Q: The target is an XRE family transcriptional regulator from Eubacteriales.

Target sequence: MALQKNLADSMAAIRTERKKSLSEFAEELSISRSSLQDILKGKSNPTLSTVELIAKQLEVDPLMLLSCSKSEMHATVYLAHLLDWFQQLSIEQQQEFAAAVDTLFAILIGHKKEGKL

Starting minibinder sequence: GEERRRARRRRLRDRVLSRLGAIQVALVALDTGGDDEEVDREEERLARLARRQSPRAVPSFRRKVREFRAS

This is the structural model for those sequences.
Amino acid sequence: MALQKNLADSMAAIRTERKKSLSEFAEELSISRSSLQDILKGKSNPTLSTVELIAKQLEVDPLMLLSCSKSEMHATVYLAHLLDWFQQLSIEQQQEFAAAVDTLFAILIGHKKEGKL
Amino acid sequence: GEERRRARRRRLRDRVLSRLGAIQVALVALDTGGDDEEVDREEERLARLARRQSPRAVPSFRRKVREFRAS
């Protein structure tokens, strides 16, 4: 019950974020429109293999689909994509990116210390 | 060797994940005026992501969140 609802919510959030119609989304996922509707209603109990295939087509972690609320899925999808992209960089680029992220964090710390939070 | 290079890449990935996660928590704090319940919820959500993707990043992520919240 909870997992079926989480899957429905996660997939609905992704469809909305990507601005896809039901038919376009079903085609992207290589499933029938009726199967997609059953999943989105939270009434489907798809196999783990089906969930893995959906996750692969959506380029997300299948466990993320089953454990995340609708609003959490948007932020998690961005972080997961950034980590995949990060792994493709050269070691020098990875070092530069990590240093930039450290700088961003330091800026946020400085901003908070000034009382602007 | 190659094992050392892979370990170095994993450490950099863990470092980036921990800081980006902490930055996201900090942004929630900014958006909510420091609402502790909303900040706690976001920290736990990102800890779950980190645990699945790079479990070694979780302690560093939590340290950076504490550093931000204590500052």

All structures and binding effects here are computed, so experiments might show something different.

What happens when binder Arg52, in helix 2, becomes Lys?

A: The design ranks about the same, so the parent stays. Either side chain rests against target Met64, and the swap preserves both positive charge and a flexible stem.

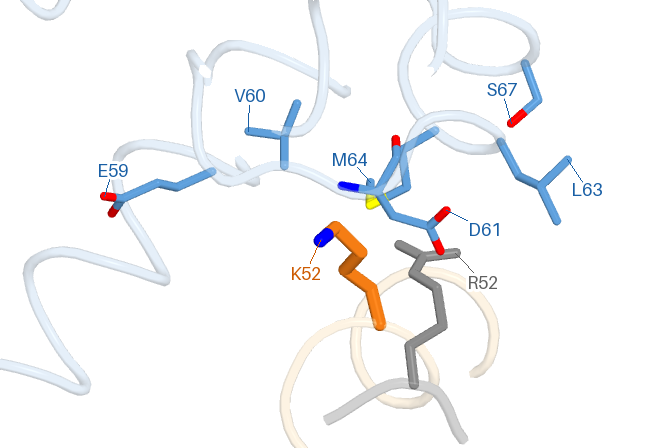
Binder Arg52 (gray) to Lys (orange), with target residues including Asp61, Met64 and Ser67 in blue. In every panel, a dashed line is a polar contact in that particular model; some don't hold up in repeat predictions, and the text doesn't count them.

Q: How about Ala22 to Asn in helix 1, with Arg48 to Lys in helix 2?

A: The pair is predicted to diminish binding and is dropped. In the parent, Ala22 meets target Phe105 and Arg48 forms a salt bridge with target Glu72. The variant cannot be placed reliably, leaving the cause unclear.

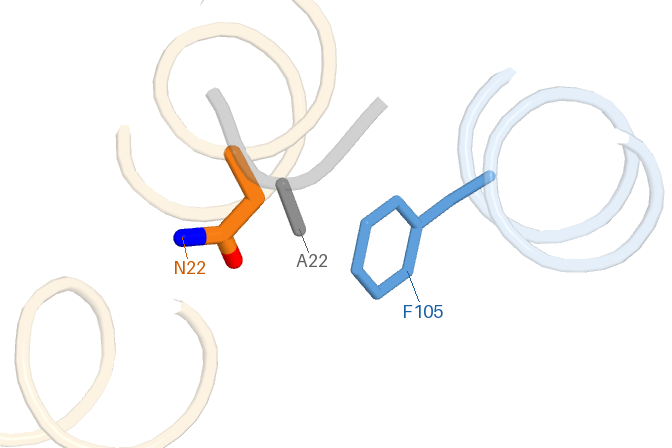
Binder Ala22 to Asn beside target Phe105.

Q: And Val16 to Ala in helix 1?

A: This ranks worse. Val16 sits among target Phe86, Phe97 and Ala98. The variant's binding position is uncertain, but alanine probably underfills that hydrophobic patch.

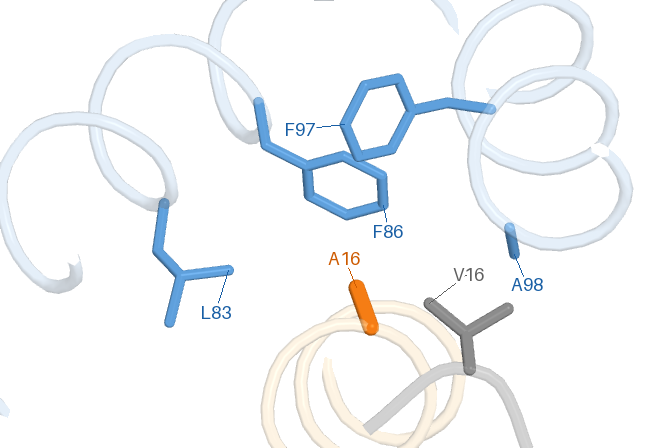
Binder Val16 to Ala with target Leu83, Phe86, Phe97 and Ala98.

Q: What about Gln53 to Val in helix 2, plus Ser71 to Gln at the C-terminus?

A: Together they are predicted to boost binding, and this design becomes the parent. Gln53 has no stable partner, whereas Val53 meets target Leu79. Gln71 keeps serine's contacts with target Ile109 and Lys113 and adds Lys112. Binder Arg52 also gains a salt bridge to target Glu72. Added packing at either mutated site could contribute.

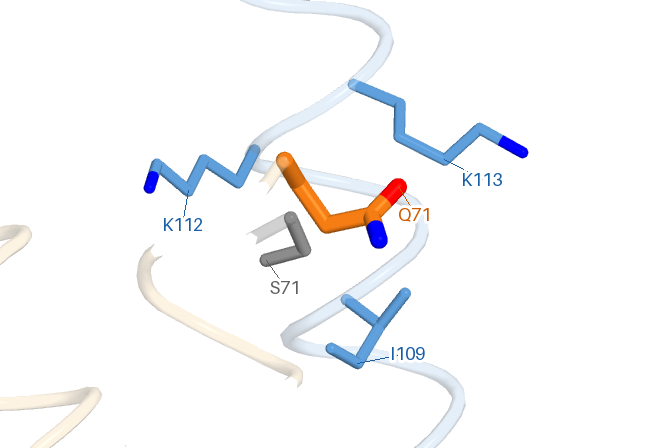
Binder Ser71 to Gln with target Ile109, Lys112 and Lys113.

Q: How do Ala26 to Ile and Leu27 to Tyr fare in helix 1?

A: They are expected to reduce affinity. Ile26 adds target Phe105 to alanine's contact with Leu108, but Tyr27 loses leucine's hold on target Leu108. Binder Phe68 also parts from both target residues, suggesting that the extra bulk disturbs neighboring packing.

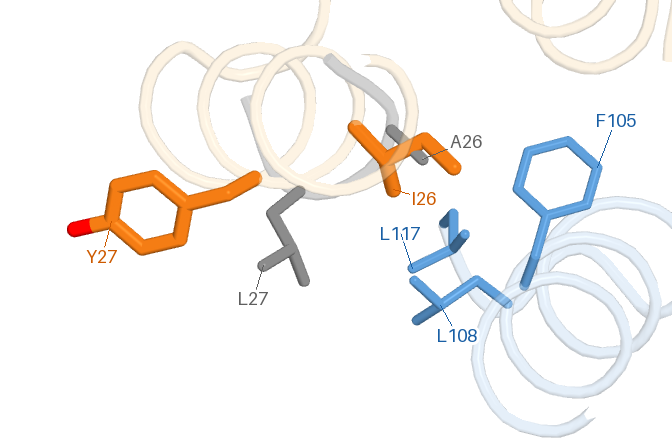
Binder Ala26 to Ile and Leu27 to Tyr with target Phe105, Leu108 and Leu117.

Q: What does Arg52 to Phe do?

A: Predicted binding is essentially unchanged, and Arg52 stays. The arginine now touches target Cys68 and Thr76 and pairs with Glu72, while the ring lies against target Met64 and Cys68. Nonpolar packing may compensate for the lost salt bridge.

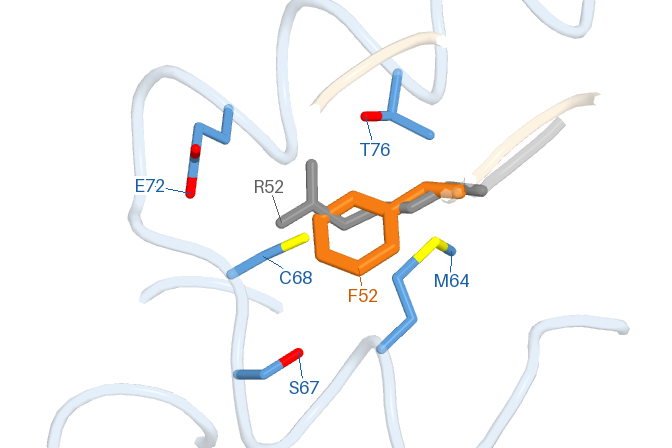
Binder Arg52 to Phe with target Met64, Cys68, Glu72 and Thr76.

Q: And Arg13 to Val in helix 1?

A: The design ranks worse. Valine retains arginine's contacts with target Leu83 and Phe86 and even adds Gln87, so the contacts do not explain the decline.

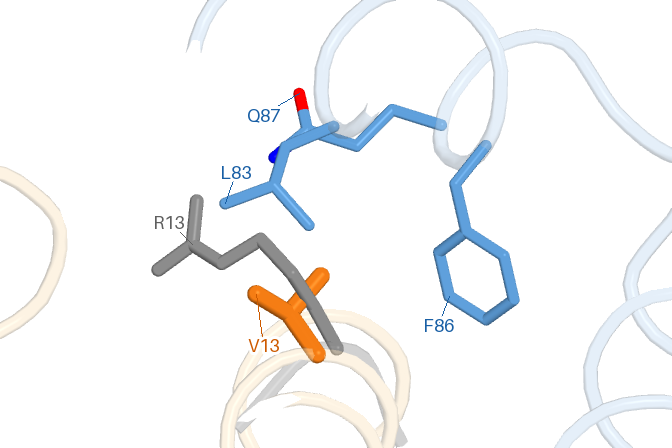
Binder Arg13 to Val with target Leu83, Phe86 and Gln87.

Q: What follows from Ala22 to Gly, with Arg69 to Leu in helix 3?

A: They are predicted to diminish binding sharply. The parent's Ala22 touches target Phe105, and its Arg69 backbone hydrogen-bonds to target Lys112. No dependable arrangement emerges for the variant. Glycine may loosen helix 1, but the two effects cannot be separated.

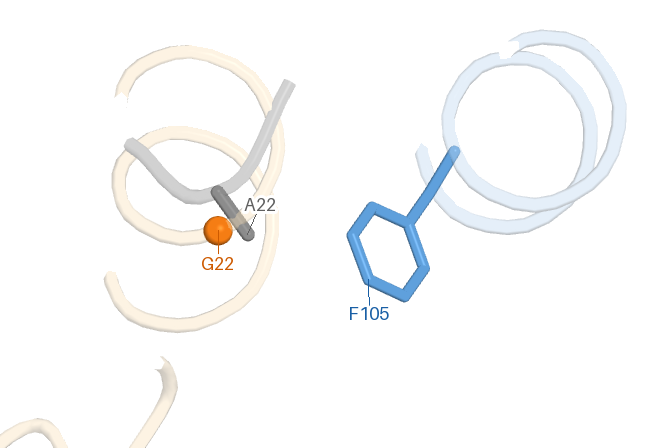
Binder Ala22 to Gly beside target Phe105.

Q: How about Arg4 to Glu in helix 1, together with Val53 to Arg?

A: The ranking holds about level, and neither is kept. Position 4 has no lasting target contact either way. Arg53 trades valine's packing against target Leu79 for a salt bridge to Asp84 and a hydrogen bond to the Ala80 backbone. The binder shifts, and its Ala26 and Leu27 leave target Leu108, so gains and losses may cancel.

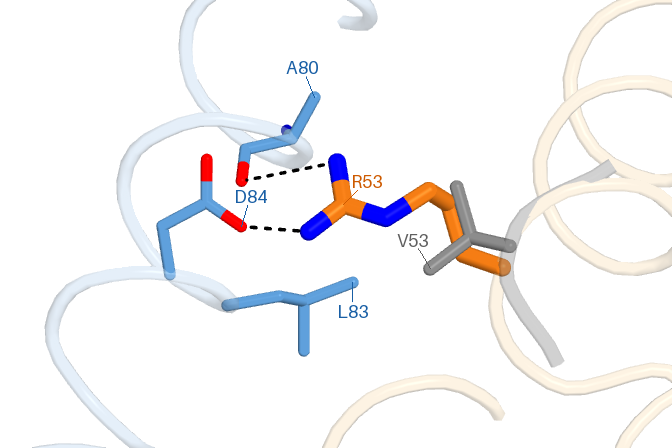
Binder Val53 to Arg with target Ala80, Leu83 and Asp84, the parent overlaid on the new pose.

Q: What about Ala22 to Leu, with Phe68 to Trp in helix 3?

A: This design ranks far worse. In the parent, both positions touch target Phe105, and Phe68 also reaches target Leu108, Ile109 and Lys112. Enlarging both may overcrowd the area, though the variant's placement is too uncertain to tell.

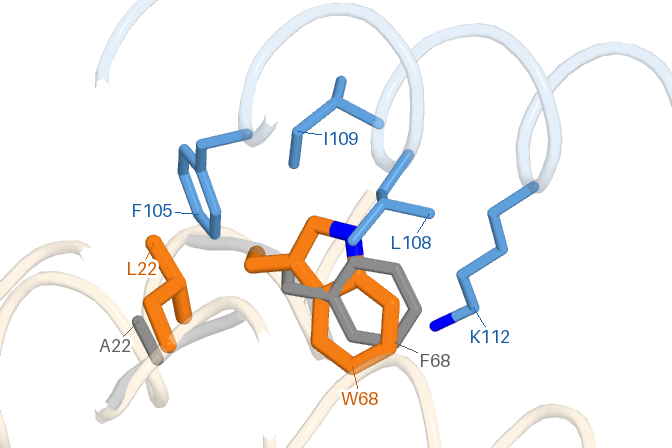
Binder Phe68 to Trp and Ala22 to Leu, overlaid on the parent's pose, with target Phe105, Leu108, Ile109 and Lys112.

Q: And Leu49 to Val in helix 2?

A: This mutation is expected to enhance affinity and is carried forward. Both residues contact target Ala75 and Thr76, but valine meets Glu72 in place of Leu79. Binder Arg45 also gains packing against target Glu72. The shorter side chain may let helix 2 settle more comfortably there.

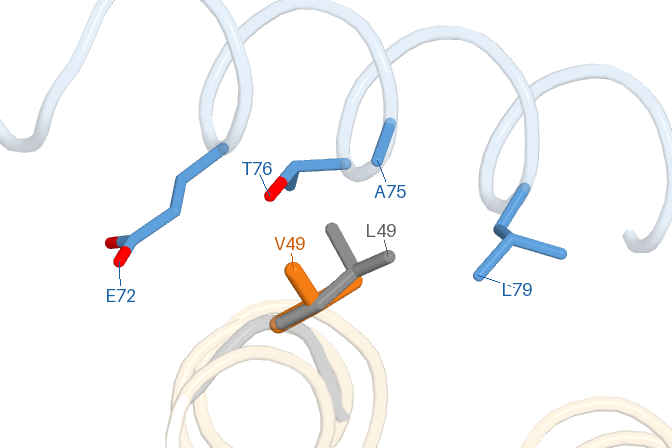
Binder Leu49 to Val with target Glu72, Ala75, Thr76 and Leu79.

Q: What comes of Phe68 to Glu and Gln71 to Tyr?

A: The pair is expected to reduce affinity greatly. Glu68 still touches target Phe105 and Ile109 but loses Leu108 and Lys112, including the backbone hydrogen bond. Tyr71 only grazes target Lys113, giving up glutamine's contacts with Ile109 and Lys112. A charge against hydrophobic residues is probably costly, and binder Arg69 now sits near the like-charged target Lys112.

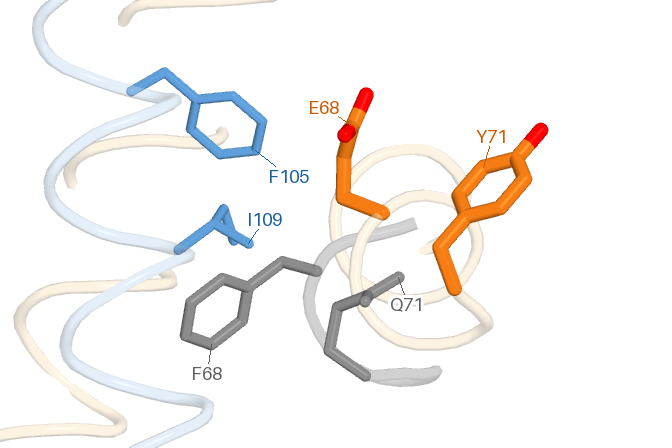
Binder Phe68 to Glu and Gln71 to Tyr with target Phe105 and Ile109, the parent overlaid on the new pose.

Q: How does Leu17 to Arg fare in helix 1?

A: It ranks worse. Leucine touches target Leu83, and arginine reaches both Leu79 and Leu83. Despite the added contact, a charged group likely suits these nonpolar partners poorly.

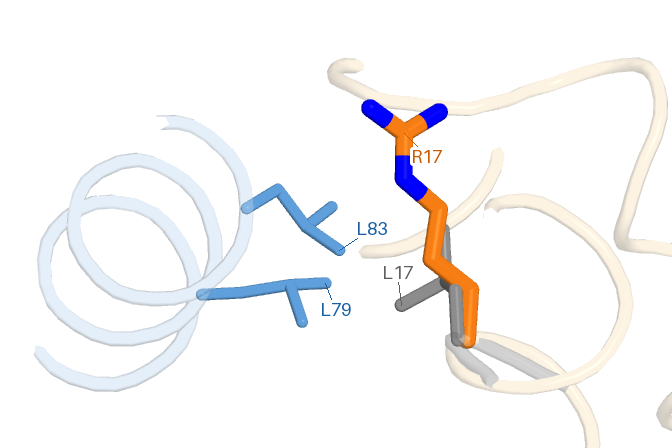
Binder Leu17 to Arg with target Leu79 and Leu83.

Q: What about Phe68 to Leu alone?

A: It is predicted to diminish binding substantially. Leucine keeps target Ile109 and the backbone hydrogen bond to Lys112, but loses the ring's packing against target Phe105, Leu108 and Lys112. Hydrophobicity alone seems insufficient without phenylalanine's broad, flat shape.

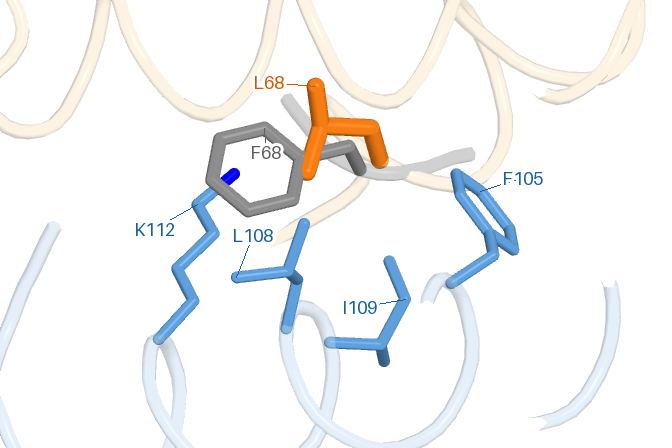
Binder Phe68 to Leu with target Phe105, Leu108, Ile109 and Lys112.

Q: And Arg19 to Pro in helix 1, with Lys64 to His in helix 3?

A: The result ranks far worse. Pro19 still meets target Val101 but lacks arginine's salt bridge to Asp102, while His64, like lysine, touches target Phe105. Binder Arg15, Leu17 and Leu27 all lose contacts, consistent with proline distorting helix 1, although histidine may contribute too.

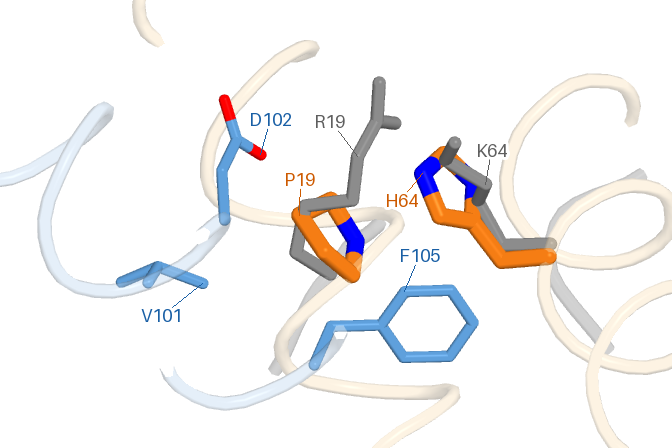
Binder Arg19 to Pro and Lys64 to His with target Val101, Asp102 and Phe105.

Q: What do Arg15 to Val and Ala22 to Ser do in helix 1?

A: They are expected to reduce affinity. Arg15 lies against target Ala98 and pairs with Asp102, and valine does neither. Ser22 preserves alanine's contact with target Phe105 but brings a polar hydroxyl to it. Either change could be responsible.

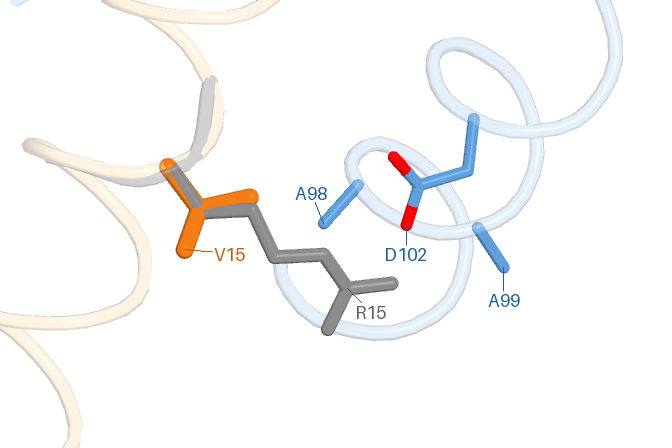
Binder Arg15 to Val with target Ala98, Ala99 and Asp102.

Q: How about Arg19 to Gly and Gly21 to Leu, also in helix 1?

A: This design ranks better and becomes the parent. Gly19 gives up the salt bridge to target Asp102 and only brushes Val101. Leu21 makes marginal contact with target Leu79, where glycine has no regular partner, and binder Glu67 picks up target Ile109. These contacts hardly explain the gain. Leucine's preference for helices may help, but neither mutation appears alone.

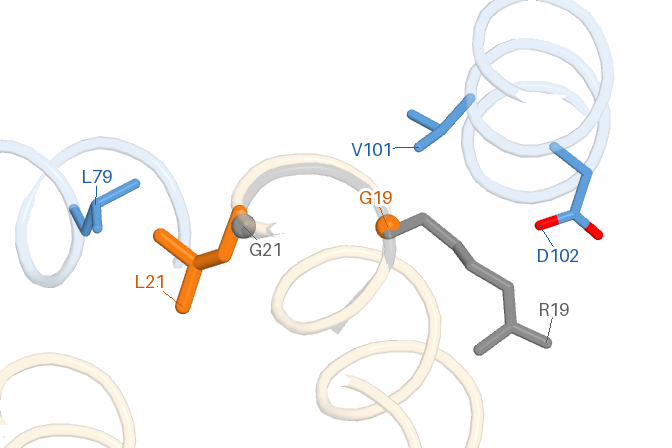
Binder Arg19 to Gly and Gly21 to Leu with target Leu79, Val101 and Asp102.

Q: And Arg52 to Gly?

A: It is predicted to diminish binding, so Arg52 stays. Arginine's packing against target Cys68 and Thr76 and its salt bridge to Glu72 give way to faint contact with Met64 and Thr76. Since Lys and Phe are tolerated in earlier parents, a substantial side chain seems to matter more than charge, whether for packing or helix stability.

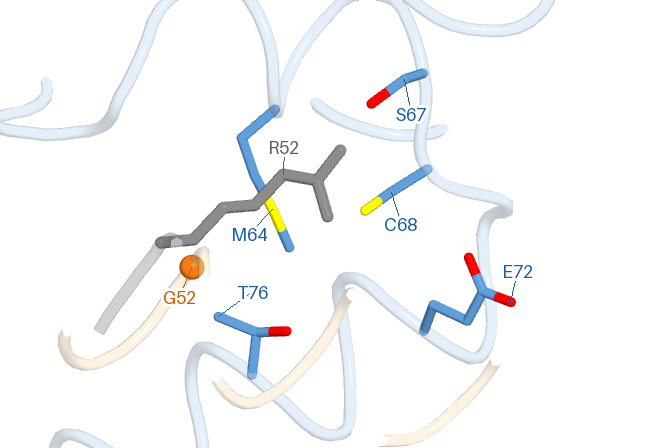
Binder Arg52 to Gly with target Met64, Cys68, Glu72 and Thr76.

Q: Which design comes out best overall?

A: The one carrying Arg19 to Gly, Gly21 to Leu, Leu49 to Val, Gln53 to Val and Ser71 to Gln. It ranks far better than the start, and its interface is predicted with confidence.

Final sequence: GEERRRARRRRLRDRVLSGLLAIQVALVALDTGGDDEEVDREEERLARVARRVSPRAVPSFRRKVREFRAQ

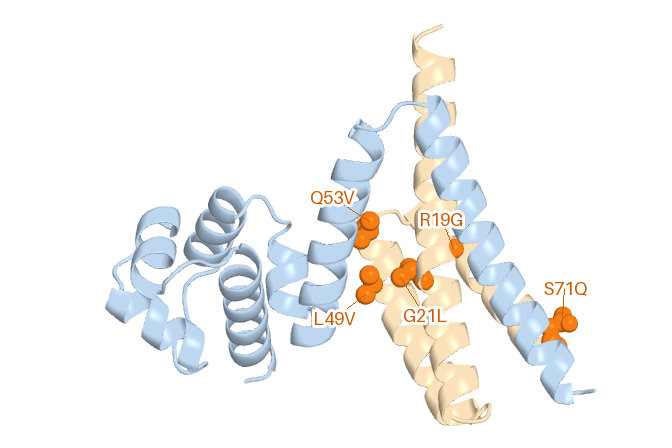
The whole final complex, with the target pale blue, the binder pale orange and side chains that differ from the start as orange spheres.

Q: What does this target want from a binder?

A: The predictions favor a hydrophobic face on helix 1. Binder Leu12, Val16, Leu17, Leu20, Ile23 and Leu27 cover a target surface that includes Leu79, Leu83, Phe86, Phe97, Val101, Phe105 and Leu108. Single mutations support Val over Ala at 16, Leu over Arg at 17, and Arg over Val at 13. Arg15, paired with target Asp102, and a small Ala22 against target Phe105 also look worth keeping, though that evidence comes from double mutations. The Arg19 salt bridge appears dispensable.

On helix 2, the predictions prefer a compact Val49 near target Glu72 and Ala75, and a sizeable residue at 52. On helix 3, Phe68 is the clearest preference, spanning target Phe105, Leu108, Ile109 and Lys112. Binder Val53 with Gln71, and Gly19 with Leu21, are supported only as pairs.

The predictions argue against replacing Phe68, shrinking Val16, putting a charge at 17 or stripping the side chain from 52. More tentatively, they also disfavor proline within helix 1 and extra bulk at binder positions 22, 26 and 27.